# Nanobody design against a TusA family sulfurtransferase

The target is a sulfurtransferase TusA family protein from a Clostridia bacterium.

Target sequence: MANYYLDLTGFVCPVPLIRTKEKIKELADGDILSIKTEHPRAVRNIMDWAYHEGYSFDVDDEENGVWFITLRKGQEEPDESR

Starting nanobody, numbered sequentially along the chain: EVQLVESGGGLVQPGGSLRLSCAASGSIGRILDEAWYRQAPGKGRELVAGILLGRATYYADSVKGRFTISRDNAKNTLYLQMNSLRPEDTAVYYCAFWVRRRGRPRPGLYWGQGTLVTVSS

Predicted complex (target, then binder):
């Protein structure tokens, strides 16, 4: 269970999604990837992809218009039933 | 549970305007993203515009300068103001919300049923 970080500020679509897909292949199930970007559309694209992969994710921001996406690779937990 | 209901679609001439509404109700948790999509006949569903974390708007290139997305927090309603409409804007328009659900590891994605916009002379 390791934590990884990608600073993708300065990149425009579709590069943030491409780089995220490449990085996630190096991770094991249960590993966490945190991604930093300045583009809300890139955040949306990564969320759509992560959802279809079955990953859990969350999004937050800093006051300066920078967005953070945190993903956990793999592992589907039952939702409310647990 | 989140329910989304779109309204405001209709028939309009090229160059005209329409305002779409998406009323959200139910147990709405934290909204991560709220967006409009559209699906034209014979095409896949495409992103039109969105608001990330309730503050950062973004648009598809094909609608920049013509469409404006906004939100009324008091009414819990998402809007899409569409100006300078063209025949290629003809589509069923859907709103979609990503919602962080309490006690759930994954956000939920919720869709409305859609509202038809036809731009034709």
């Amino acid at each position: 269970m390791a934590n990884y970080y990608l600073d993708l500020t300065g990149f425009v679509c579709p590069v943030p999604l491409i780089r995220t897909k490449e990085k996630i292949k190096e991770l094991a199930d249960g590993d966490i990837l945190s991604i930093k970007t300045e583009h809300p559309r890139a955040v949306r694209n990564i969320m759509d992809w992560a959802y279809h992969e079955g990953y859990s994710f969350d999004v937050d921001d800093e006051e300066n218009g920078v967005w953070f996406i945190t993903l956990r690779k793999g592992q589907e937990e039952p939702d409310e039933s647990r | 549970e989140v329910q989304l209901v779109e309204s405001g679609g209709g028939l309009v001439q090229p160059g005209g305007s329409l305002r779409l509404s998406c009323a959200a109700s139910g147990s709405i948790g934290r909204i991560l993203d709220e967006a409009w999509y559209r699906q034209a006949p014979g095409k896949g569903r495409e992103l039109v515009a969105g608001i990330l974390l309730g503050r950062a708007t973004y648009y598809a290139d094909s609608v920049k300068g013509r469409f404006t997305i906004s939100r009324d927090n008091a009414k819990n309603t998402l809007y899409l103001q569409m100006n300078s409409l063209r025949p290629e804007d003809t589509a069923v328009y859907y709103c979609a919300f990503w919602v962080r659900r309490r006690g759930r590891p994954r956000p939920g994605l919720y869709w409305g049923q859609g509202t038809l916009v036809t731009v034709s002379s």

All structures and effects on binding described here were computed, with outcomes reflecting how a model judged each predicted interface, and none was measured.

## CDR1 and CDR3 along the target's strand

The first round changed leucine 32 to isoleucine in CDR1, where the leucine only grazed the target's Asp58 and Val59. The prediction was essentially unchanged, and the starting design remained the current lead. Ile32 settled against the target's Met47 and Val59, but the binder's Arg30 lost its salt bridge to target Asp60, perhaps cancelling any benefit.

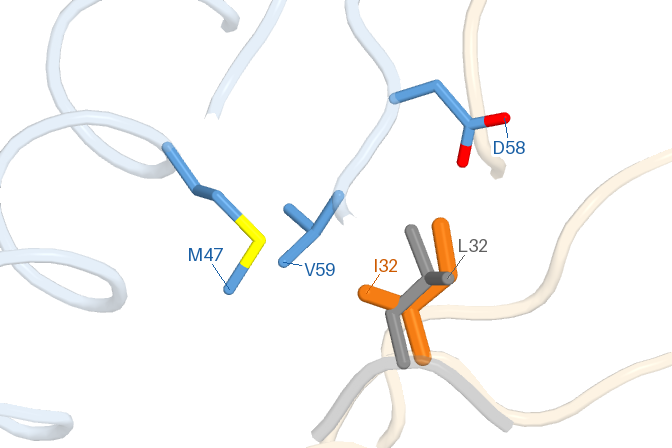
Leucine 32 to isoleucine beside target Met47, Asp58 and Val59, with the old side chain gray, the new one orange and target residues blue. Each close-up shows one of several predicted models, with close polar atoms joined by dashes; the text counts only contacts that most of the models share.

Round two combined arginine 30 to lysine in CDR1 with arginine 100 to glutamine in CDR3. Arg30 paired with the target's Asp60, while Arg100 brushed its Phe57 and Asp58. The variant came out ahead in the prediction and became the current lead. Lys30 bridged both target aspartates and hydrogen-bonded to the Val59 backbone, and Gln100 bonded to the Phe57 backbone. Closer engagement of this strand probably helped, though neither substitution can be credited alone.

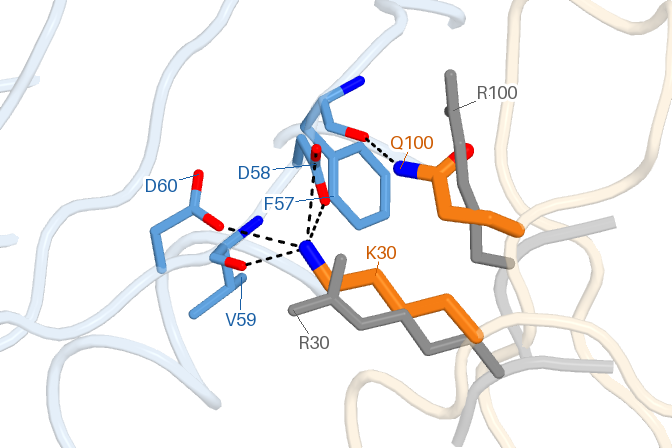
Arginine 30 to lysine and arginine 100 to glutamine, with target Phe57, Asp58, Val59 and Asp60.

Next came lysine 30 to aspartate with arginine 106 to tyrosine. The lysine held that acidic strand, while Arg106, in CDR3, lay along the target's Tyr51 and Gly54 to Ser56, hydrogen-bonding to the backbones of Tyr51 and Tyr55. The predicted loss was large, and the nanobody could not be placed reliably. An aspartate facing aspartates should be repelled, but losing the arginine may have mattered as much.

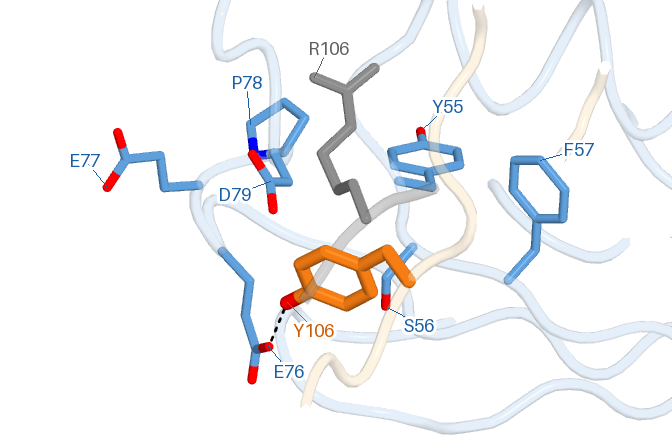
Arginine 106 to tyrosine, with target Tyr55 to Phe57 and Glu76 to Asp79.

Round four paired alanine 56 to serine in CDR2 with proline 107 to phenylalanine in CDR3. The alanine sat against the target's Pro40 and Trp67, the proline against its Phe57. This design ranked far lower, with no dependable binding geometry. A hydroxyl may suit that nonpolar patch poorly, or removing the proline may have loosened CDR3.

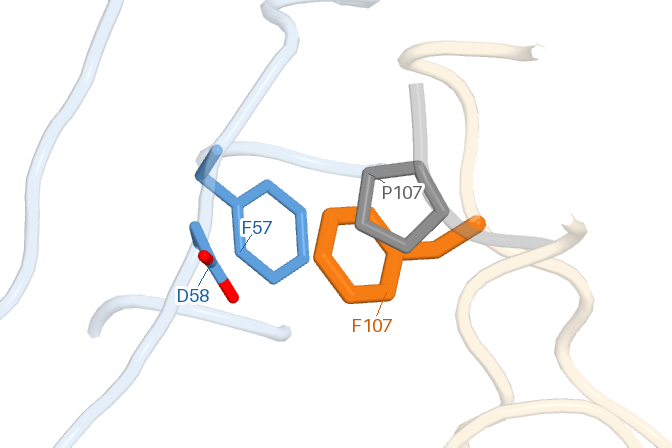
Proline 107 to phenylalanine near target Phe57 and Asp58.

In round five, lysine 30 to arginine accompanied proline 107 to alanine, again involving the contacts with the target's acidic strand and Phe57. The pair came out behind in the prediction. Arg30 reproduced the lysine's bonds, whereas Ala107 scarcely reached target Phe57. That makes the missing proline ring the likelier cause, although the substitutions were not separated.

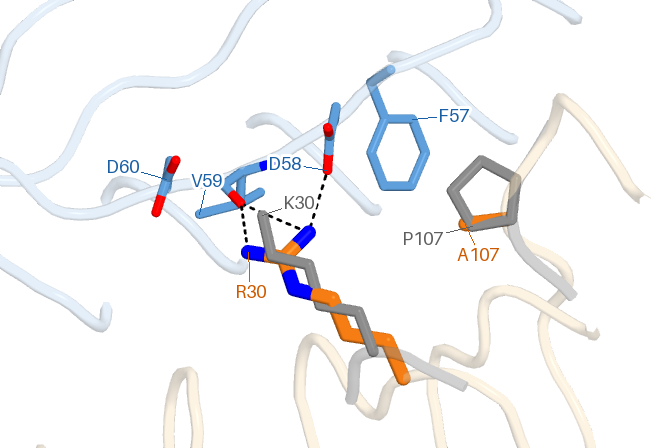
Lysine 30 to arginine and proline 107 to alanine, with target Phe57 to Asp60.

## CDR2 and the patch around Pro40 and Trp67

Round six changed leucine 52 to tyrosine and leucine 53 to valine. Leu52 nestled among the target's Pro40, Val43 and Trp67, and Leu53 covered Val59 to Asp61 and Trp67. Binding was predicted to be much weaker. Tyr52 lay against target Pro40, Arg41 and Arg44, Val53 kept only Asp61 and Trp67, and the binder's Lys30 lost its bonds to the strand. The altered shapes apparently shifted how the nanobody sat.

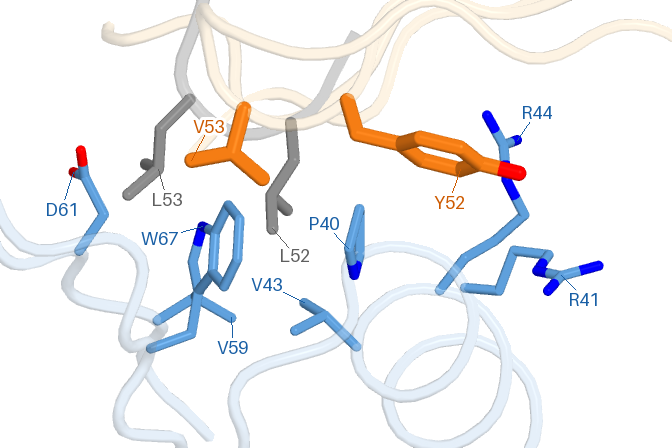
Leucine 52 to tyrosine and leucine 53 to valine, with target residues including Pro40, Arg44, Asp61 and Trp67.

Leucine 52 to arginine followed, together with leucine 109 to methionine. The first leucine occupied that same hydrophobic patch, and the second, in CDR3, leaned on the target's Tyr51. The combination was predicted to be severely damaging, and no trustworthy complex emerged. Burying a charge at position 52 would be costly, though the methionine may have contributed.

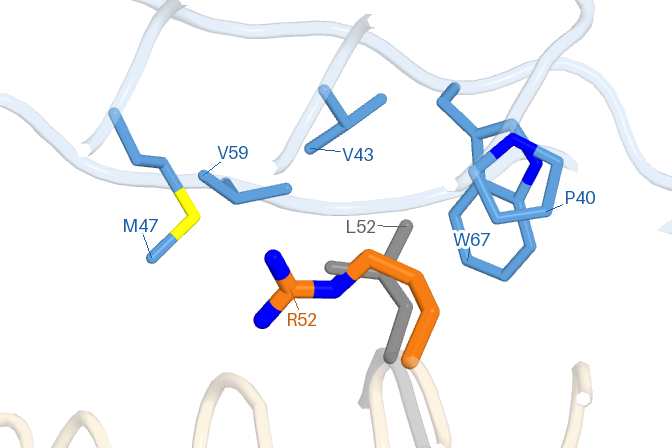
Leucine 52 to arginine among target Pro40, Val43, Met47, Val59 and Trp67.

Round eight took leucine 52 to glutamate and tryptophan 98 to proline. Besides the leucine's patch, this involved the CDR3 tryptophan's contacts with the target's Met47, Asp48, Tyr51 and Phe57. The variant fell far behind in the prediction, and its placement was uncertain. Either a carboxylate in nonpolar surroundings or the removal of a broad aromatic ring could explain that.

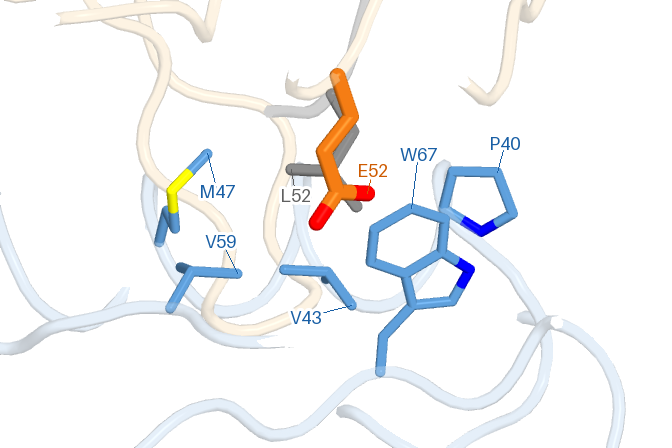
Leucine 52 to glutamate, laid onto the earlier design's pose, with target Pro40, Val43, Met47, Val59 and Trp67.

Alanine 56 to isoleucine was then tried alone, at the contact with the target's Pro40 and Trp67. It ranked lower than the current lead. The isoleucine touched the same residues, but a backbone hydrogen bond between the binder's Tyr59 and target Arg41 disappeared. The extra bulk may have propped CDR2 away from the helix.

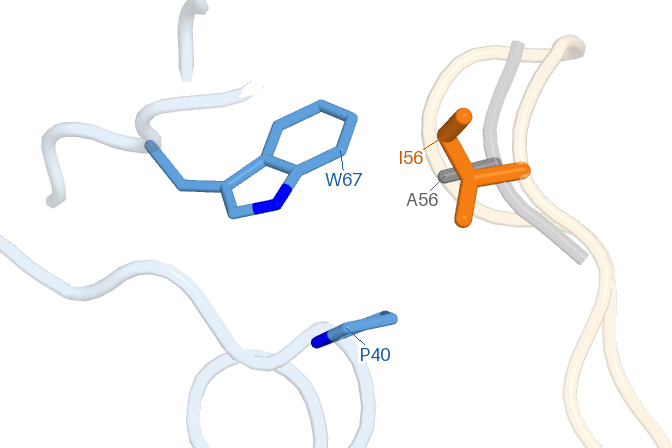
Alanine 56 to isoleucine against target Pro40 and Trp67.

## CDR3 and the surface around Tyr51

Round ten changed only arginine 106 to serine, at the residue that ran from the target's Tyr51 along the adjoining loop to Ser56. A large predicted loss followed. Ser106 touched target Ser56 and bonded to the Phe57 backbone, but no longer reached Tyr51 or the loop, and the binder's Lys30 lost its bonds to target Asp58 and Val59. The arginine's reach and hydrogen-bond donors therefore seemed to steady the wider interface.

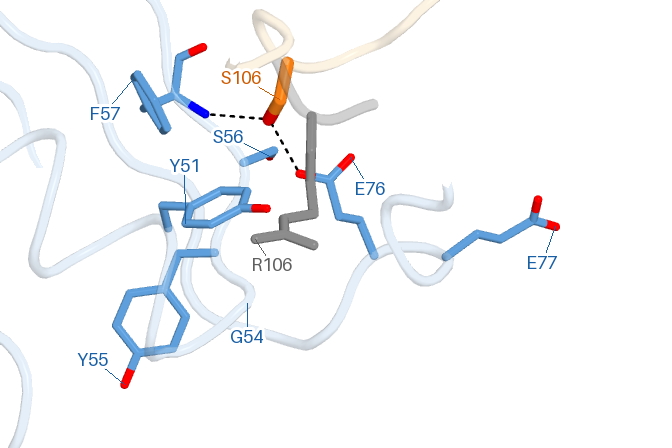
Arginine 106 to serine, with target Tyr51, Gly54 to Phe57, Glu76 and Glu77.

Lysine 30 to histidine came next with arginine 106 to valine, replacing the partners of the target's acidic strand and of its loop after Tyr51. The design was predicted to bind far more weakly. His30 made no stable contact, and Val106 only skimmed the target. Both are shorter than the residues they replaced, and neither carries a dependable positive charge, which probably weakened both sites.

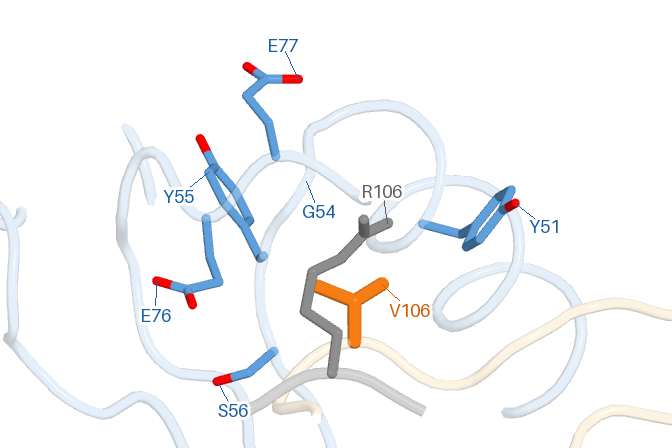
Arginine 106 to valine near target Tyr51, Gly54 to Ser56, Glu76 and Glu77.

Round twelve changed tryptophan 98 to tyrosine, where the indole lay across the target's Met47, Asp48, Tyr51 and Phe57. This was predicted to be advantageous, and the variant became the current lead. Tyr98 kept those contacts, reached target Arg44 and hydrogen-bonded to Asp48. The binder's Asp33 also gained a salt bridge to Arg44, although Gln100 lost its backbone bond. Tyrosine seemed to suit this mixed surface, offering a ring to the nonpolar part and a hydroxyl to the acid.

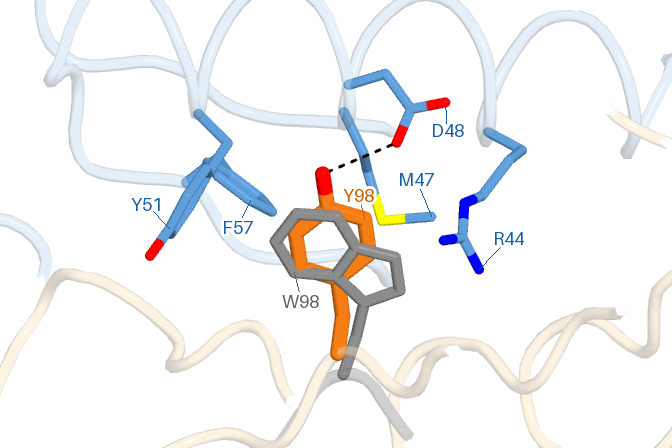
Tryptophan 98 to tyrosine, with target Arg44, Met47, Asp48, Tyr51 and Phe57.

## The target's helix and the rim of the interface

Threonine 57 to leucine altered a CDR2 residue in only glancing contact with the target's Pro40. It was predicted to be tolerated, with no gain, and was not kept. The leucine made equally little contact, so its added hydrophobic surface presumably went unused.

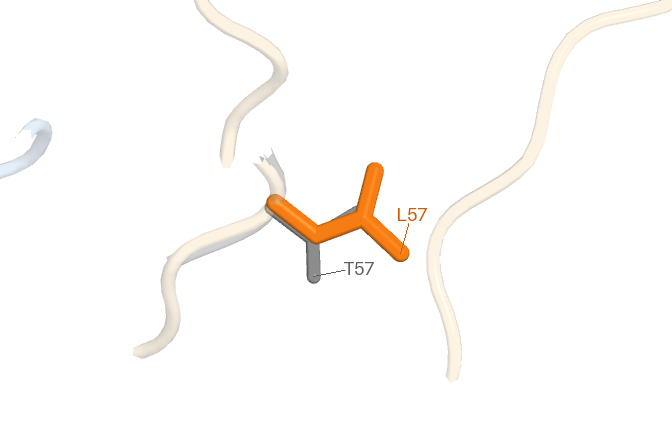
Threonine 57 to leucine, with no target residue close enough to be drawn.

Round fourteen joined aspartate 33 to glutamate in CDR1 with glycine 108 to glutamine in CDR3. The aspartate formed a salt bridge with the target's Arg44 and touched Met47, while the glycine just grazed Tyr51. The pair ranked higher and was carried forward as the current lead. Glu33 kept the salt bridge and the Met47 contact, and Gln108 stayed peripheral. The longer acid might meet the arginine more comfortably, but the contacts did not clearly explain the gain or assign it to either substitution.

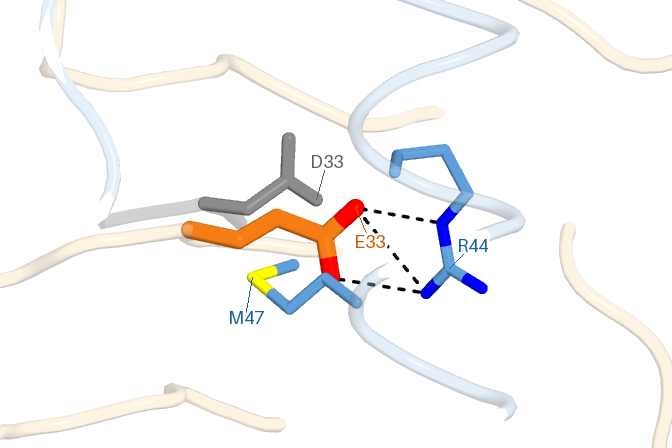
Aspartate 33 to glutamate beside target Arg44 and Met47.

Tyrosine 98 to arginine then replaced the ring that rested on the target's Met47, Tyr51 and Phe57 and bonded to Asp48. The prediction put it far behind. Arg98 formed a salt bridge with target Asp48, but lost Tyr51 and brought its positive charge close to Arg44. Repulsion and lost aromatic packing probably outweighed the new ion pair.

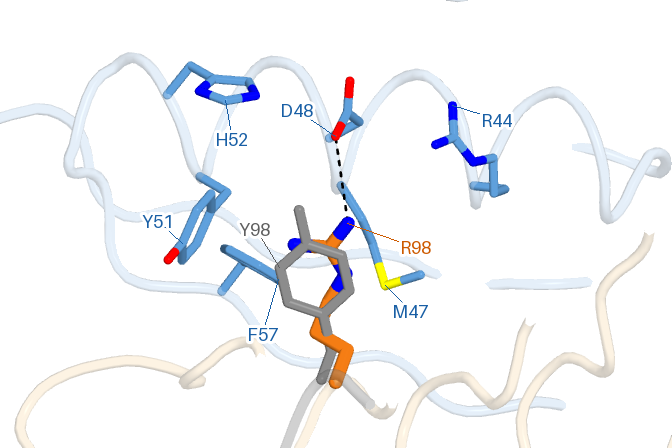
Tyrosine 98 to arginine, with target Arg44, Met47, Asp48, Tyr51, His52 and Phe57.

Round sixteen combined alanine 56 to aspartate, at the target's Pro40 and Trp67, with arginine 106 to methionine, at its Tyr51 and the following loop. Predicted binding was much weaker. Asp56 put a charge against the same nonpolar rings, while Met106 kept much of the arginine's packing but lost the hydrogen bond to the target's Tyr51 backbone. Either could account for the drop.

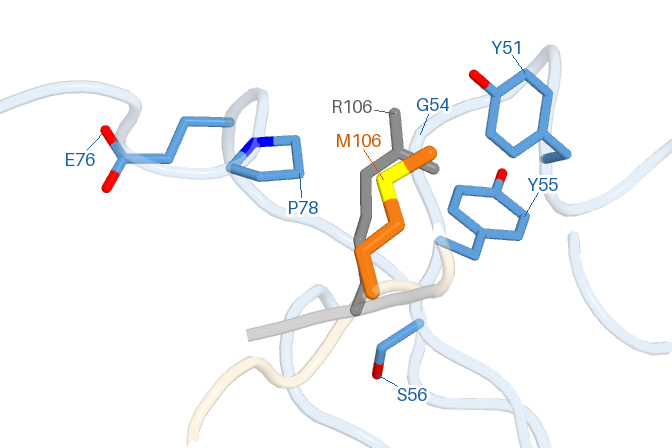
Arginine 106 to methionine, with target Tyr51, Gly54 to Ser56, Glu76 and Pro78.

Arginine 55 to lysine concerned the CDR2 salt bridge to the target's Asp61. The variant ranked level with the current lead, which stayed in place. Lys55 preserved the bridge and lay against the aspartate, suggesting that either long, basic side chain would serve.

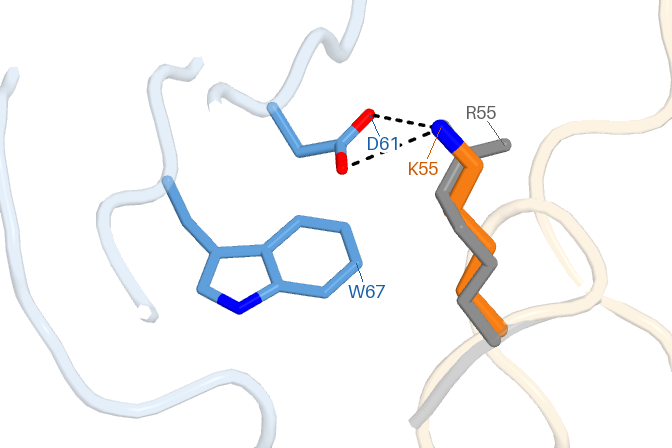
Arginine 55 to lysine near target Asp61 and Trp67.

Round eighteen changed leucine 109 to phenylalanine, at the CDR3 contact with the target's Tyr51. The result was a large predicted loss. Phe109 left Tyr51 for Ser81 and Arg82 at the target's C-terminal end, and the binder's Leu32, Glu33 and Leu52 each lost packing. The ring may not have fitted where the leucine did, disturbing the interface well beyond CDR3.

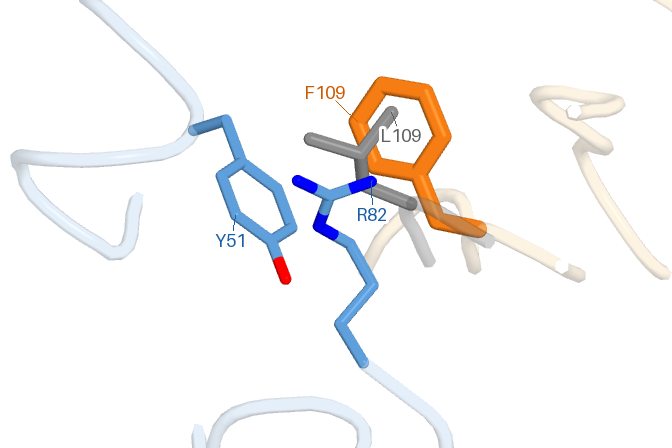
Leucine 109 to phenylalanine, with target Tyr51 and Arg82.

## The complex as a whole

The best design came from round fourteen and carried Lys30, Glu33, Tyr98, Gln100 and Gln108. It ranked far higher than the starting nanobody, and its interface was modelled with confidence.

Final sequence: EVQLVESGGGLVQPGGSLRLSCAASGSIGKILEEAWYRQAPGKGRELVAGILLGRATYYADSVKGRFTISRDNAKNTLYLQMNSLRPEDTAVYYCAFYVQRRGRPRPQLYWGQGTLVTVSS

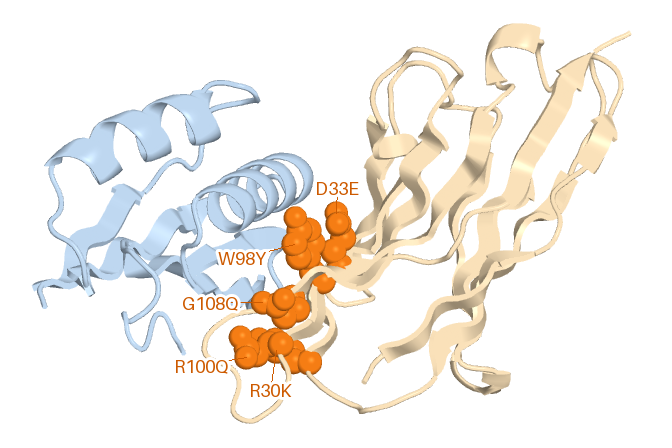
The whole final complex, with the target pale blue, the binder pale orange and side chains that differ from the start as orange spheres.

## What this target asks of a binder

The predictions favored charges matched to the target's surface: lysine or arginine at binder position 30 for Asp58 and Asp60, either base at 55 for Asp61, and an acid at 33 for Arg44. The binder's Tyr37, Leu47, Tyr58 and Tyr59 also contacted the target's helix, but were never varied.

Around the target's Pro40, Val43, Val59 and Trp67, the models preferred leucines at binder positions 52 and 53 and a small alanine at 56. Extra bulk at 56 was unfavorable on its own. Charged residues at 52 or 56 also looked best avoided, though they were only tried alongside other substitutions.

In CDR3, the predictions favored tyrosine at 98, covering the target's Met47, Tyr51 and Phe57 while bonding to Asp48, and arginine at 106, reaching the Tyr51 backbone. They also supported keeping the binder's Leu109 against Tyr51 and, less directly, Pro107 against Phe57. The clearest things to avoid, each a large predicted loss by itself, were arginine at 98 beside the target's Arg44, a short serine at 106 and a bulky phenylalanine at 109.